# Substitutions in a Nanobody Designed Against a Rhizobium DUF7674 Protein

The target is a DUF7674 family protein from Rhizobium.

Target sequence: MFEPLLEADPSFREKWERFQNEYRSEDELPLYLALSDFARHLIENLETGNTLRFDGIFDVVERWHVDGDPYVQEAATIGLLEDLQNTNLHREKTCPEDFLPWLRPATRVWWARVHEFWGSDTKPIGAL

Starting nanobody (VHH), numbered sequentially along the chain: QVKLQQSGGGLVQPGGSLRLSCAASESLPYNERMGWYRQAPGNQRELVATINLKGFTKYADSVKGRFTISRDNAKNTVYLQMNNLEPGDTAVYYCNLRRLGLDGSLYDYWGQGTQVTVSS

Predicted complex (target, then binder):
């Protein structure tokens, strides 16, 4: 899961190694927590205009949604996309929608589902 | 099957405050969030506030700055603090728990509802 991501974005490798050391005594790594850290990393890069690697990164994220097992798919959605949509993590320069240009087809479907999950109303009846 | 037990509500004068509580019968996994909806007579049920396990909150514009959602993960309970209440806040308030399934489906669970009435 993470090795293709670190190949796409080597700048996260140091943070990844610190995360692994913190959780090395666990039976399983809590991947959604690691992806929450990666979400903050991506938002920082978006804020500073460091987006050259985003095409490669979102190709990896697309493979997670398409080819990942159920655990990998859940981690990619709840661990990554949910946090990319957290407006509290964005400063004044960016918003969650600024990621849209890089979303691949399956990722875009799940992005829409996460958006509905956050706070779409119940299906309206006769209201607009 | 998760069950949501609400408490709080009642009659209050304009400018008053109420606190609503909602206890979930089960532990909440990360793919869940809880929130509050309200429905006035003749209207659609509308979102009031949501909070996820990580503490990210969202509010309807009509309540922003007056209402605060919070949660106690150890008790599986969410709270809605409602300050500076207005007659327009009169509604039945419903606790909601929403899950995002691996198939992309949204599953909603609802509390029994509690009446909040703001009148002189």
């Amino acid at each position: 899961m993470f090795e293709p991501l670190l190949e796409a974005d080597p700048s996260f490798r140091e943070k990844w190694e610190r995360f692994q050391n913190e959780y090395r005594s666990e039976d399983e790594l809590p991947l959604y927590l690691a992806l929450s850290d990666f979400a903050r990393h991506l938002i920082e890069n978006l804020e500073t205009g460091n987006t050259l690697r985003f095409d490669g990164i979102f190709d990896v994220v697309e493979r997670w949604h398409v080819d990942g097992d159920p655990y990998v798919q859940e981690a990619a959605t709840i661990g990554l996309l949910e946090d990319l949509q957290n407006t509290n993590l964005h400063r004044e320069k960016t918003c969650p929608e600024d990621f849209l240009p890089w979303l691949r087809p399956a990722t875009r479907v799940w992005w829409a589902r996460v958006h509905e999950f956050w706070g779409s109303d119940t299906k309206p009846i006769g209201a607009l | 099957q998760v069950k949501l037990q609400q408490s709080g509500g009642g009659l209050v004068q304009p400018g008053g405050s109420l606190r609503l509580s909602c206890a979930a019968s089960e532990s909440l996994p990360y793919n869940e969030r809880m929130g509050w909806y309200r429905q006035a007579p003749g209207n659609q049920r509308e979102l009031v506030a949501t909070i996820n396990l990580k503490g990210f909150t969202k509010y309807a514009d009509s309540v922003k700055g007056r209402f605060t959602i919070s949660r106690d993960n150890a008790k599986n309970t969410v709270y809605l603090q409602m300050n500076n209440l207005e007659p327009g806040d009169t509604a039945v308030y419903y606790c909601n728990l929403r899950r995002l399934g691996l198939d992309g489906s949204l599953y909603d669970y609802w509390g029994q509802g509690t009446q909040v009435t703001v009148s002189s």

All structures and outcomes are computed rather than measured, with each effect read from a comparison of predicted interface scores.

## Step 1: K54E

The substitution K54E, in the nanobody's CDR2, is inferior by the score to the starting design. It exchanges a long, positively charged side chain for a shorter, negative one. Neither version settles into a reliable position on the target, so the loss cannot be traced to a particular contact. The starting design remains the running best.

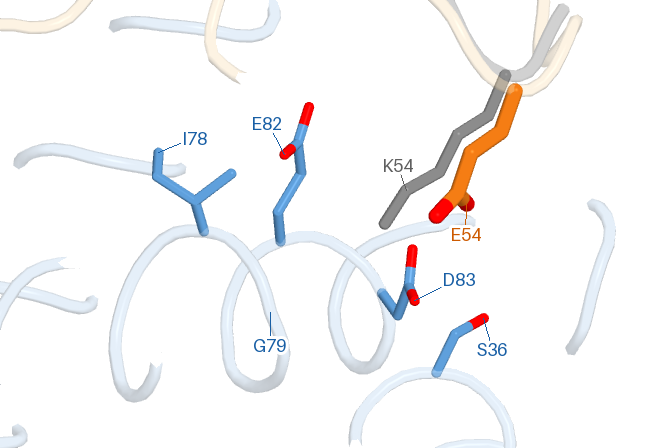
K54E is shown with target Ser36, Ile78, Gly79, Glu82 and Asp83, with the old side chain in gray, the new one in orange and the target's residues in blue. Dashes in these pictures mark polar contacts in a single prediction; the text counts only contacts that most of the models share.

## Step 2: R98G

In CDR3, R98G gives an inferior score and is dropped. Glycine gives up all of arginine's charge, reach and side-chain hydrogen bonding, and it leaves the backbone more flexible. Any of these changes could matter, but the modelled complex is too uncertain, before and after, to say which does.

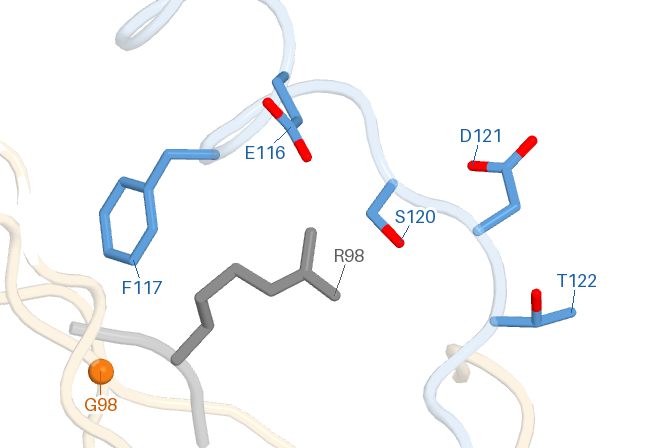
R98G is shown with target Glu116, Phe117, Ser120, Asp121 and Thr122.

## Step 3: T50V and N52F

Made together in CDR2, T50V and N52F are inferior by the score, and the starting design stands. Valine replaces threonine's hydroxyl with a methyl group, while phenylalanine puts a large ring in place of a small amide. Both trade hydrogen bonding for hydrophobic surface. The nanobody's placement stays unresolved, and the effects of the two substitutions cannot be separated.

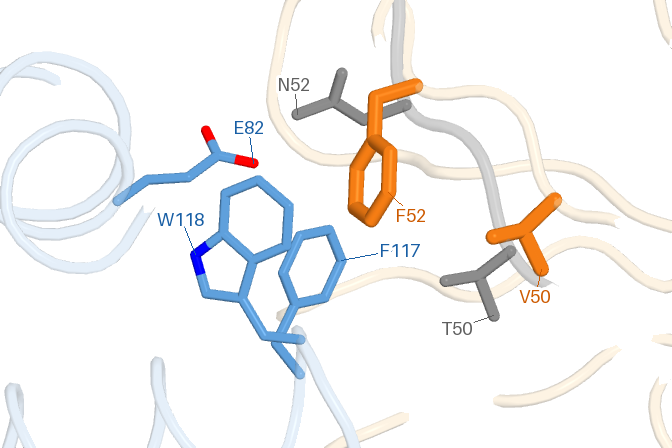
T50V and N52F are shown with target Glu82, Phe117 and Trp118.

## Step 4: F56T

With F56T in CDR2, the design scores as inferior to the running best, so Phe56 stays. A small, polar, branched side chain offers much less packing surface than an aromatic ring. Without a dependable arrangement of either complex, however, the contacts offer no explanation.

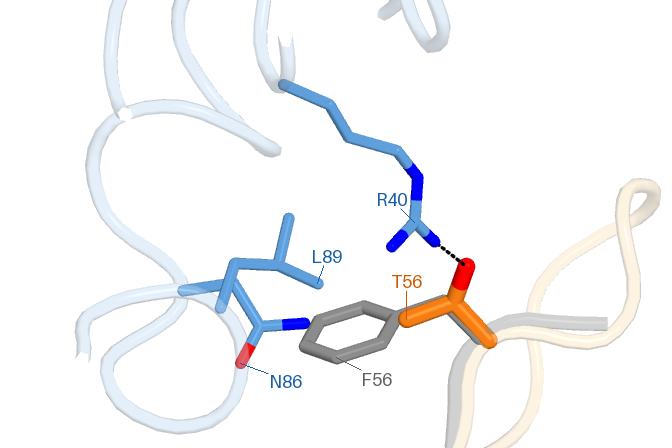
F56T is shown with target Arg40, Asn86 and Leu89, with the old binder laid onto the new pose.

## Step 5: L106I and Y107T

The neighboring CDR3 substitutions L106I and Y107T are superior by the score, and both enter the running best. The nanobody now takes up a well-defined position on the target. Its Ile106 rests against the target's helical residues Glu116 and Phe117, whereas its Thr107 makes no consistent contact.

Isoleucine offers a compact hydrocarbon surface suited to a phenyl ring and to the methylene groups of a glutamate. Both new residues also branch close to the backbone, which may restrict the shape of the loop, and losing the bulky tyrosine may remove an obstruction. Although only Ile106 touches the target steadily, the credit belongs to the pair.

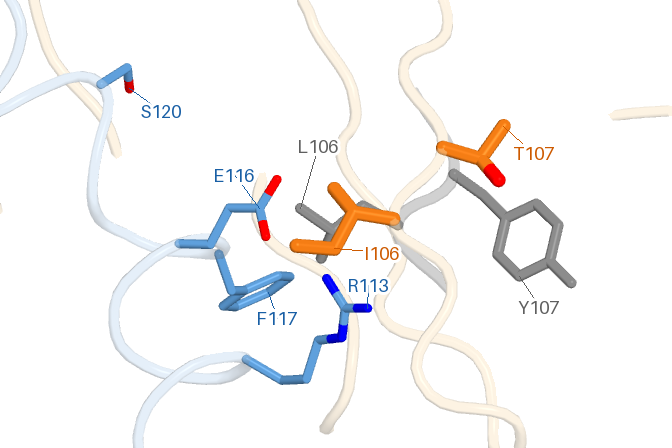
L106I and Y107T are shown with target Arg113, Glu116, Phe117 and Ser120.

## Step 6: T57Q and I106D

Combining T57Q in CDR2 with I106D in CDR3 yields an inferior score, and neither is kept. In the running best, Thr57 only grazes target Asn88, while Ile106 lies against target Glu116 and Phe117. The variant has no clear placement. Aspartate would bring a negative charge beside Glu116 and offer little nonpolar surface to Phe117, a plausible cause of the loss, though Gln57 may contribute.

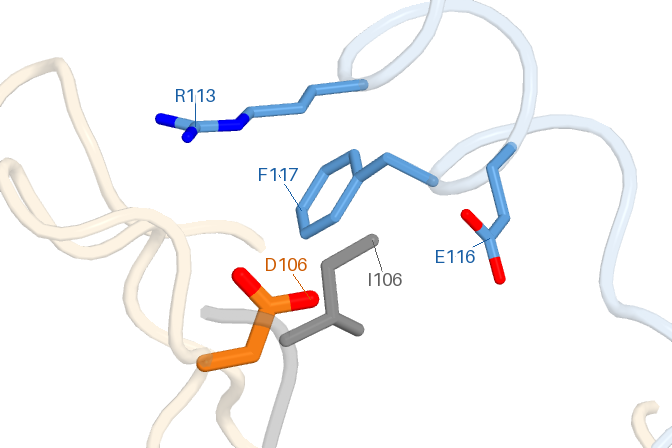
I106D is shown with target Arg113, Glu116 and Phe117.

## Step 7: R33W

The CDR1 substitution R33W is far inferior by the score. The nanobody's Arg33 hydrogen-bonds to the backbone of target Phe117 and lies against both Phe117 and Trp118. With tryptophan, the complex becomes uncertain. Arginine probably suits this site because its flexible chain can follow aromatic surfaces while its tip reaches a backbone carbonyl, a geometry that a rigid indole is unlikely to match. Arg33 is retained.

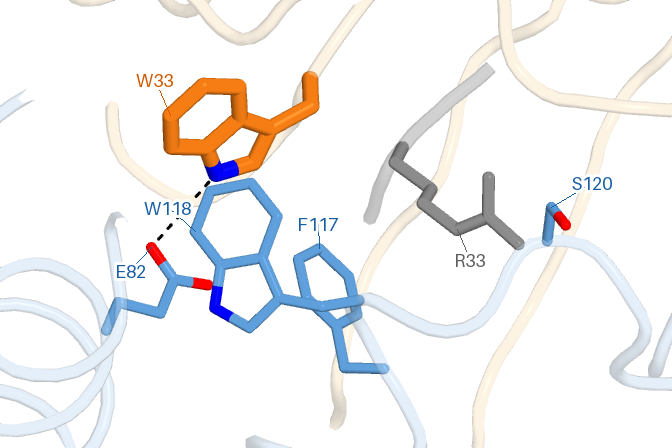
R33W is shown with target Glu82, Phe117, Trp118 and Ser120.

## Step 8: K54T

By the score, K54T in CDR2 is far inferior to the running best, which keeps its lysine. Lys54 forms salt bridges with target Glu82 and Asp83 and a hydrogen bond to the backbone of target Ile78. The threonine variant cannot be placed reliably.

Threonine is neutral and probably too short to reach this acidic patch. The same site suggests a reading of step 1, where glutamate would face two like charges if the nanobody approached in this way.

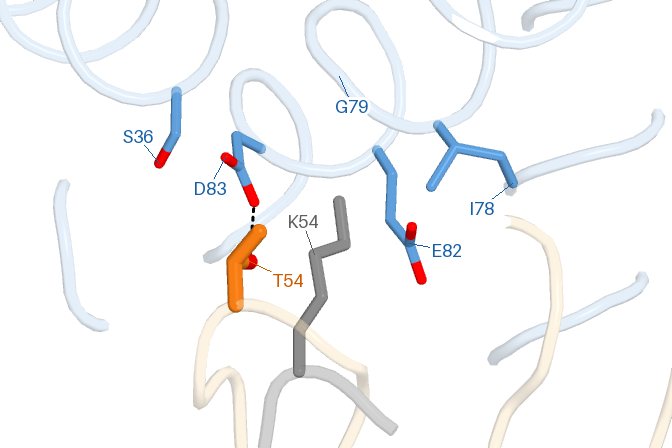
K54T is shown with target Ser36, Ile78, Gly79, Glu82 and Asp83.

## Step 9: L100E

Introducing L100E into CDR3 makes the score far inferior, and the substitution is discarded. Leu100 sits against the ring of target Phe117, a natural pairing of nonpolar groups. With glutamate there, the defined binding mode is lost. The likely difficulty is that a carboxylate must shed water to occupy this spot and gains little from the ring in return.

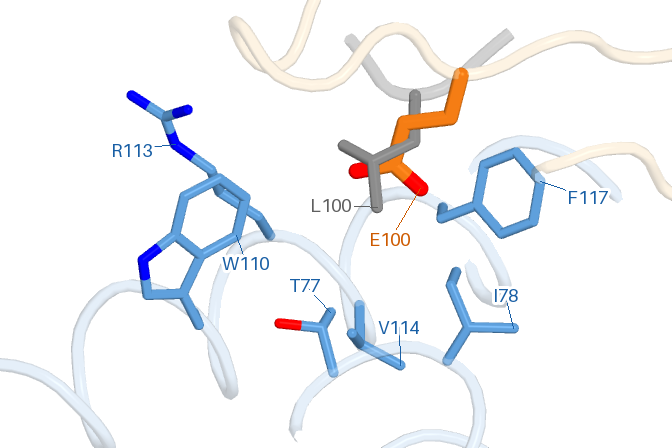
L100E is shown with target Thr77, Ile78, Trp110, Arg113, Val114 and Phe117.

## Step 10: F56L and R98Q

The pairing of F56L in CDR2 with R98Q in CDR3 is far inferior by the score and leaves the running best unchanged. Phe56 spreads across target Asp83, Asn86 and Trp118. Arg98 leans on target Phe117 and hydrogen-bonds to the backbone of Glu116 and Phe117. No trustworthy arrangement emerges for the variant.

Leucine remains hydrophobic but lacks a broad, flat face. Glutamine can donate hydrogen bonds, but it lacks the length and positive charge that suit arginine to carbonyls near the end of a helix. Either loss, or both, could account for the outcome.

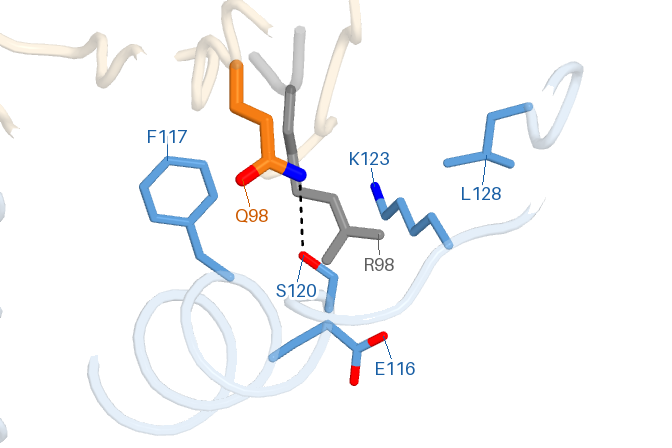
R98Q is shown with target Glu116, Phe117, Ser120, Lys123 and Leu128.

## Step 11: L100Y and L102V

Within CDR3, L100Y and L102V together give a far inferior score, so both leucines stay. Beforehand, Leu100 contacts target Phe117, and Leu102 just brushes target Glu74 and Trp110. Afterward, the nanobody's position is in doubt. Tyrosine may be too large or too polar for the space beside Phe117, which would agree with the result for glutamate, but an effect of Val102 on the loop cannot be excluded.

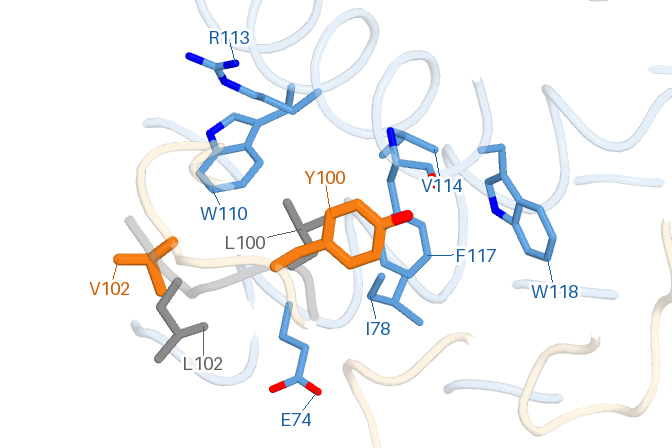
L100Y and L102V are shown with target Glu74, Ile78, Trp110, Arg113, Val114, Phe117 and Trp118, with the variant laid onto the earlier design's pose.

## Step 12: N31L

In CDR1, N31L proves inferior by the score and is set aside. Asn31 lies against target Ile78, which might seem a good partner for leucine, yet the variant finds no convincing position. The contact alone does not explain this. The amide may help to shape CDR1, or may be more comfortable than a hydrocarbon at a site partly open to water.

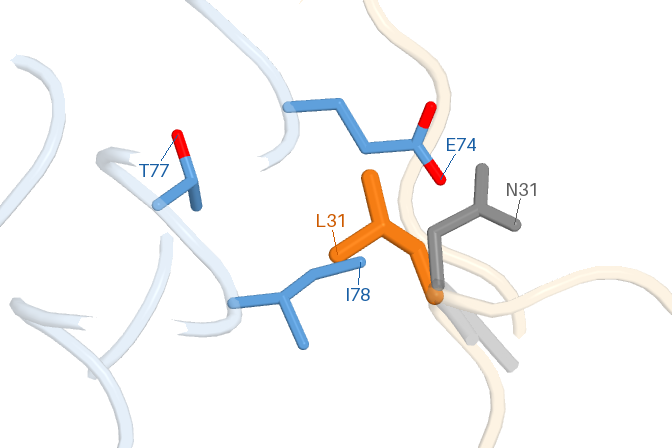
N31L is shown with target Glu74, Thr77 and Ile78.

## Step 13: P29T

The CDR1 substitution P29T is far superior by the score and joins Ile106 and Thr107 in the running best. Neither proline nor threonine keeps up a contact with the target, so the gain is presumably indirect. Proline restricts backbone rotation and has no amide hydrogen to donate. Replacing it may let the loop present nearby nanobody residues, such as Asn31 and Arg33, more favorably.

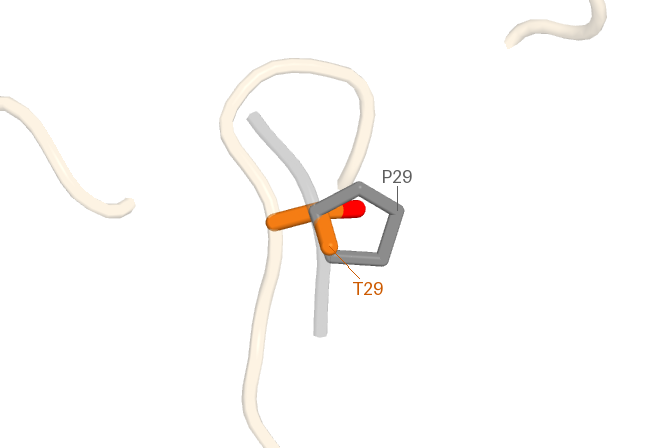
P29T is shown with no target residue close enough to be drawn.

## Step 14: K54R and G104L

With K54R in CDR2 and G104L in CDR3, the score is far inferior, and neither is carried forward. Arg54 preserves lysine's salt bridges to target Glu82 and Asp83 and its hydrogen bond to the Ile78 backbone. Where Gly104 only skims target Trp110 and Arg113, Leu104 presses against both and makes a backbone hydrogen bond to Arg113. The nanobody's Leu102 also settles against target Glu74.

The contacts therefore do not explain the loss. Leucine might strain a turn that favors glycine, or the broader arginine tip might fit the acidic patch less well. Added contacts need not mean stronger predicted binding.

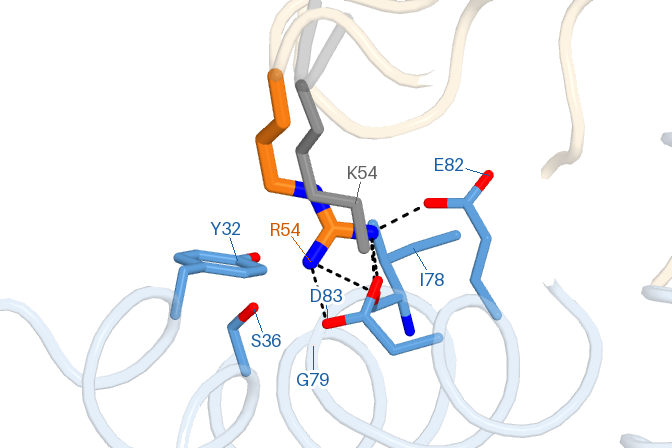
K54R is shown with target Tyr32, Ser36, Ile78, Gly79, Glu82 and Asp83.

## Step 15: L28I

The substitution L28I in CDR1 gives a superior score and becomes part of the running best. Neither isomer makes lasting contact with the target, but new interactions appear elsewhere. The nanobody's Arg45 meets target Thr122, its Phe56 extends onto target Glu82, and its Lys58 hydrogen-bonds to target Ser120. Moving the side-chain branch nearer the backbone may alter how CDR1 packs and so adjust the seating of the whole nanobody.

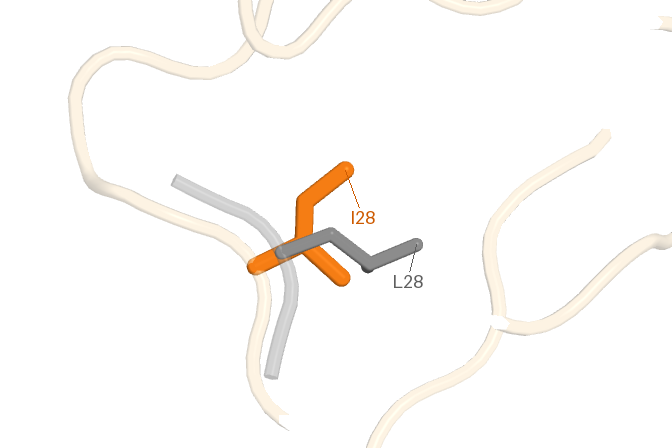
L28I is shown with no target residue near enough to appear.

## The resulting design

The overall best carries L28I, P29T, L106I and Y107T. It is far superior to the starting design by the score, and its interface is predicted with confidence.

Final sequence: QVKLQQSGGGLVQPGGSLRLSCAASESITYNERMGWYRQAPGNQRELVATINLKGFTKYADSVKGRFTISRDNAKNTVYLQMNNLEPGDTAVYYCNLRRLGLDGSITDYWGQGTQVTVSS

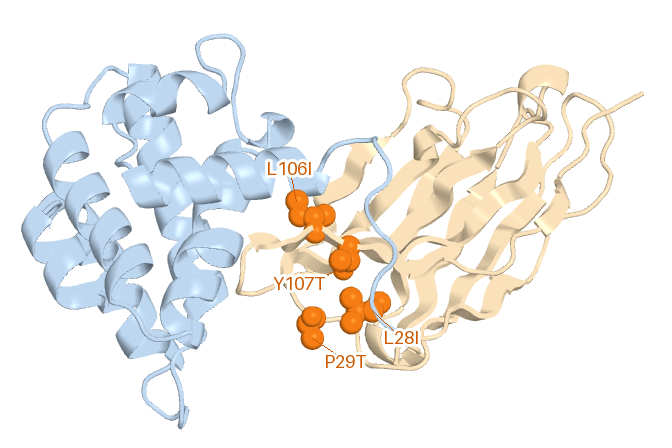
The whole final complex is shown with the target in pale blue, the binder in pale orange and the side chains that differ from the start as orange spheres.

## What this target asks of a binder

The predictions favor a binder that surrounds target Phe117 and Trp118 with packing surface while hydrogen-bonding to the nearby backbone. The nanobody's Arg33 and Arg98 do both jobs. Medium-sized aliphatic side chains at 100 and 106 cover Phe117, while an aromatic ring at 56 meets Trp118 along with Thr50, Asn52 and Lys58. At the target's acidic Glu82 and Asp83, the favored partner is lysine at 54, supported by a hydrogen bond from Asn52 to Glu82.

The target's loop from Gly119 to Leu128 extends the modelled interface. It meets the nanobody's framework residues Tyr37, Arg45, Leu47 and Trp110, touches its Thr107 and Tyr109, and pairs backbone to backbone with its Asp108, although no step tests these contacts singly. Away from the interface, the predictions prefer the branched residues isoleucine at 28 and threonine at 29, probably for their effect on the shape of CDR1.

The predictions disfavor acidic residues at binder positions 54 and 100, and probably at 106. They also weigh against shortening Lys54, Phe56 or Arg98, and against tryptophan at 33 or leucine at 31. They favor keeping the basic and nonpolar anchors intact and refining the loops that hold them.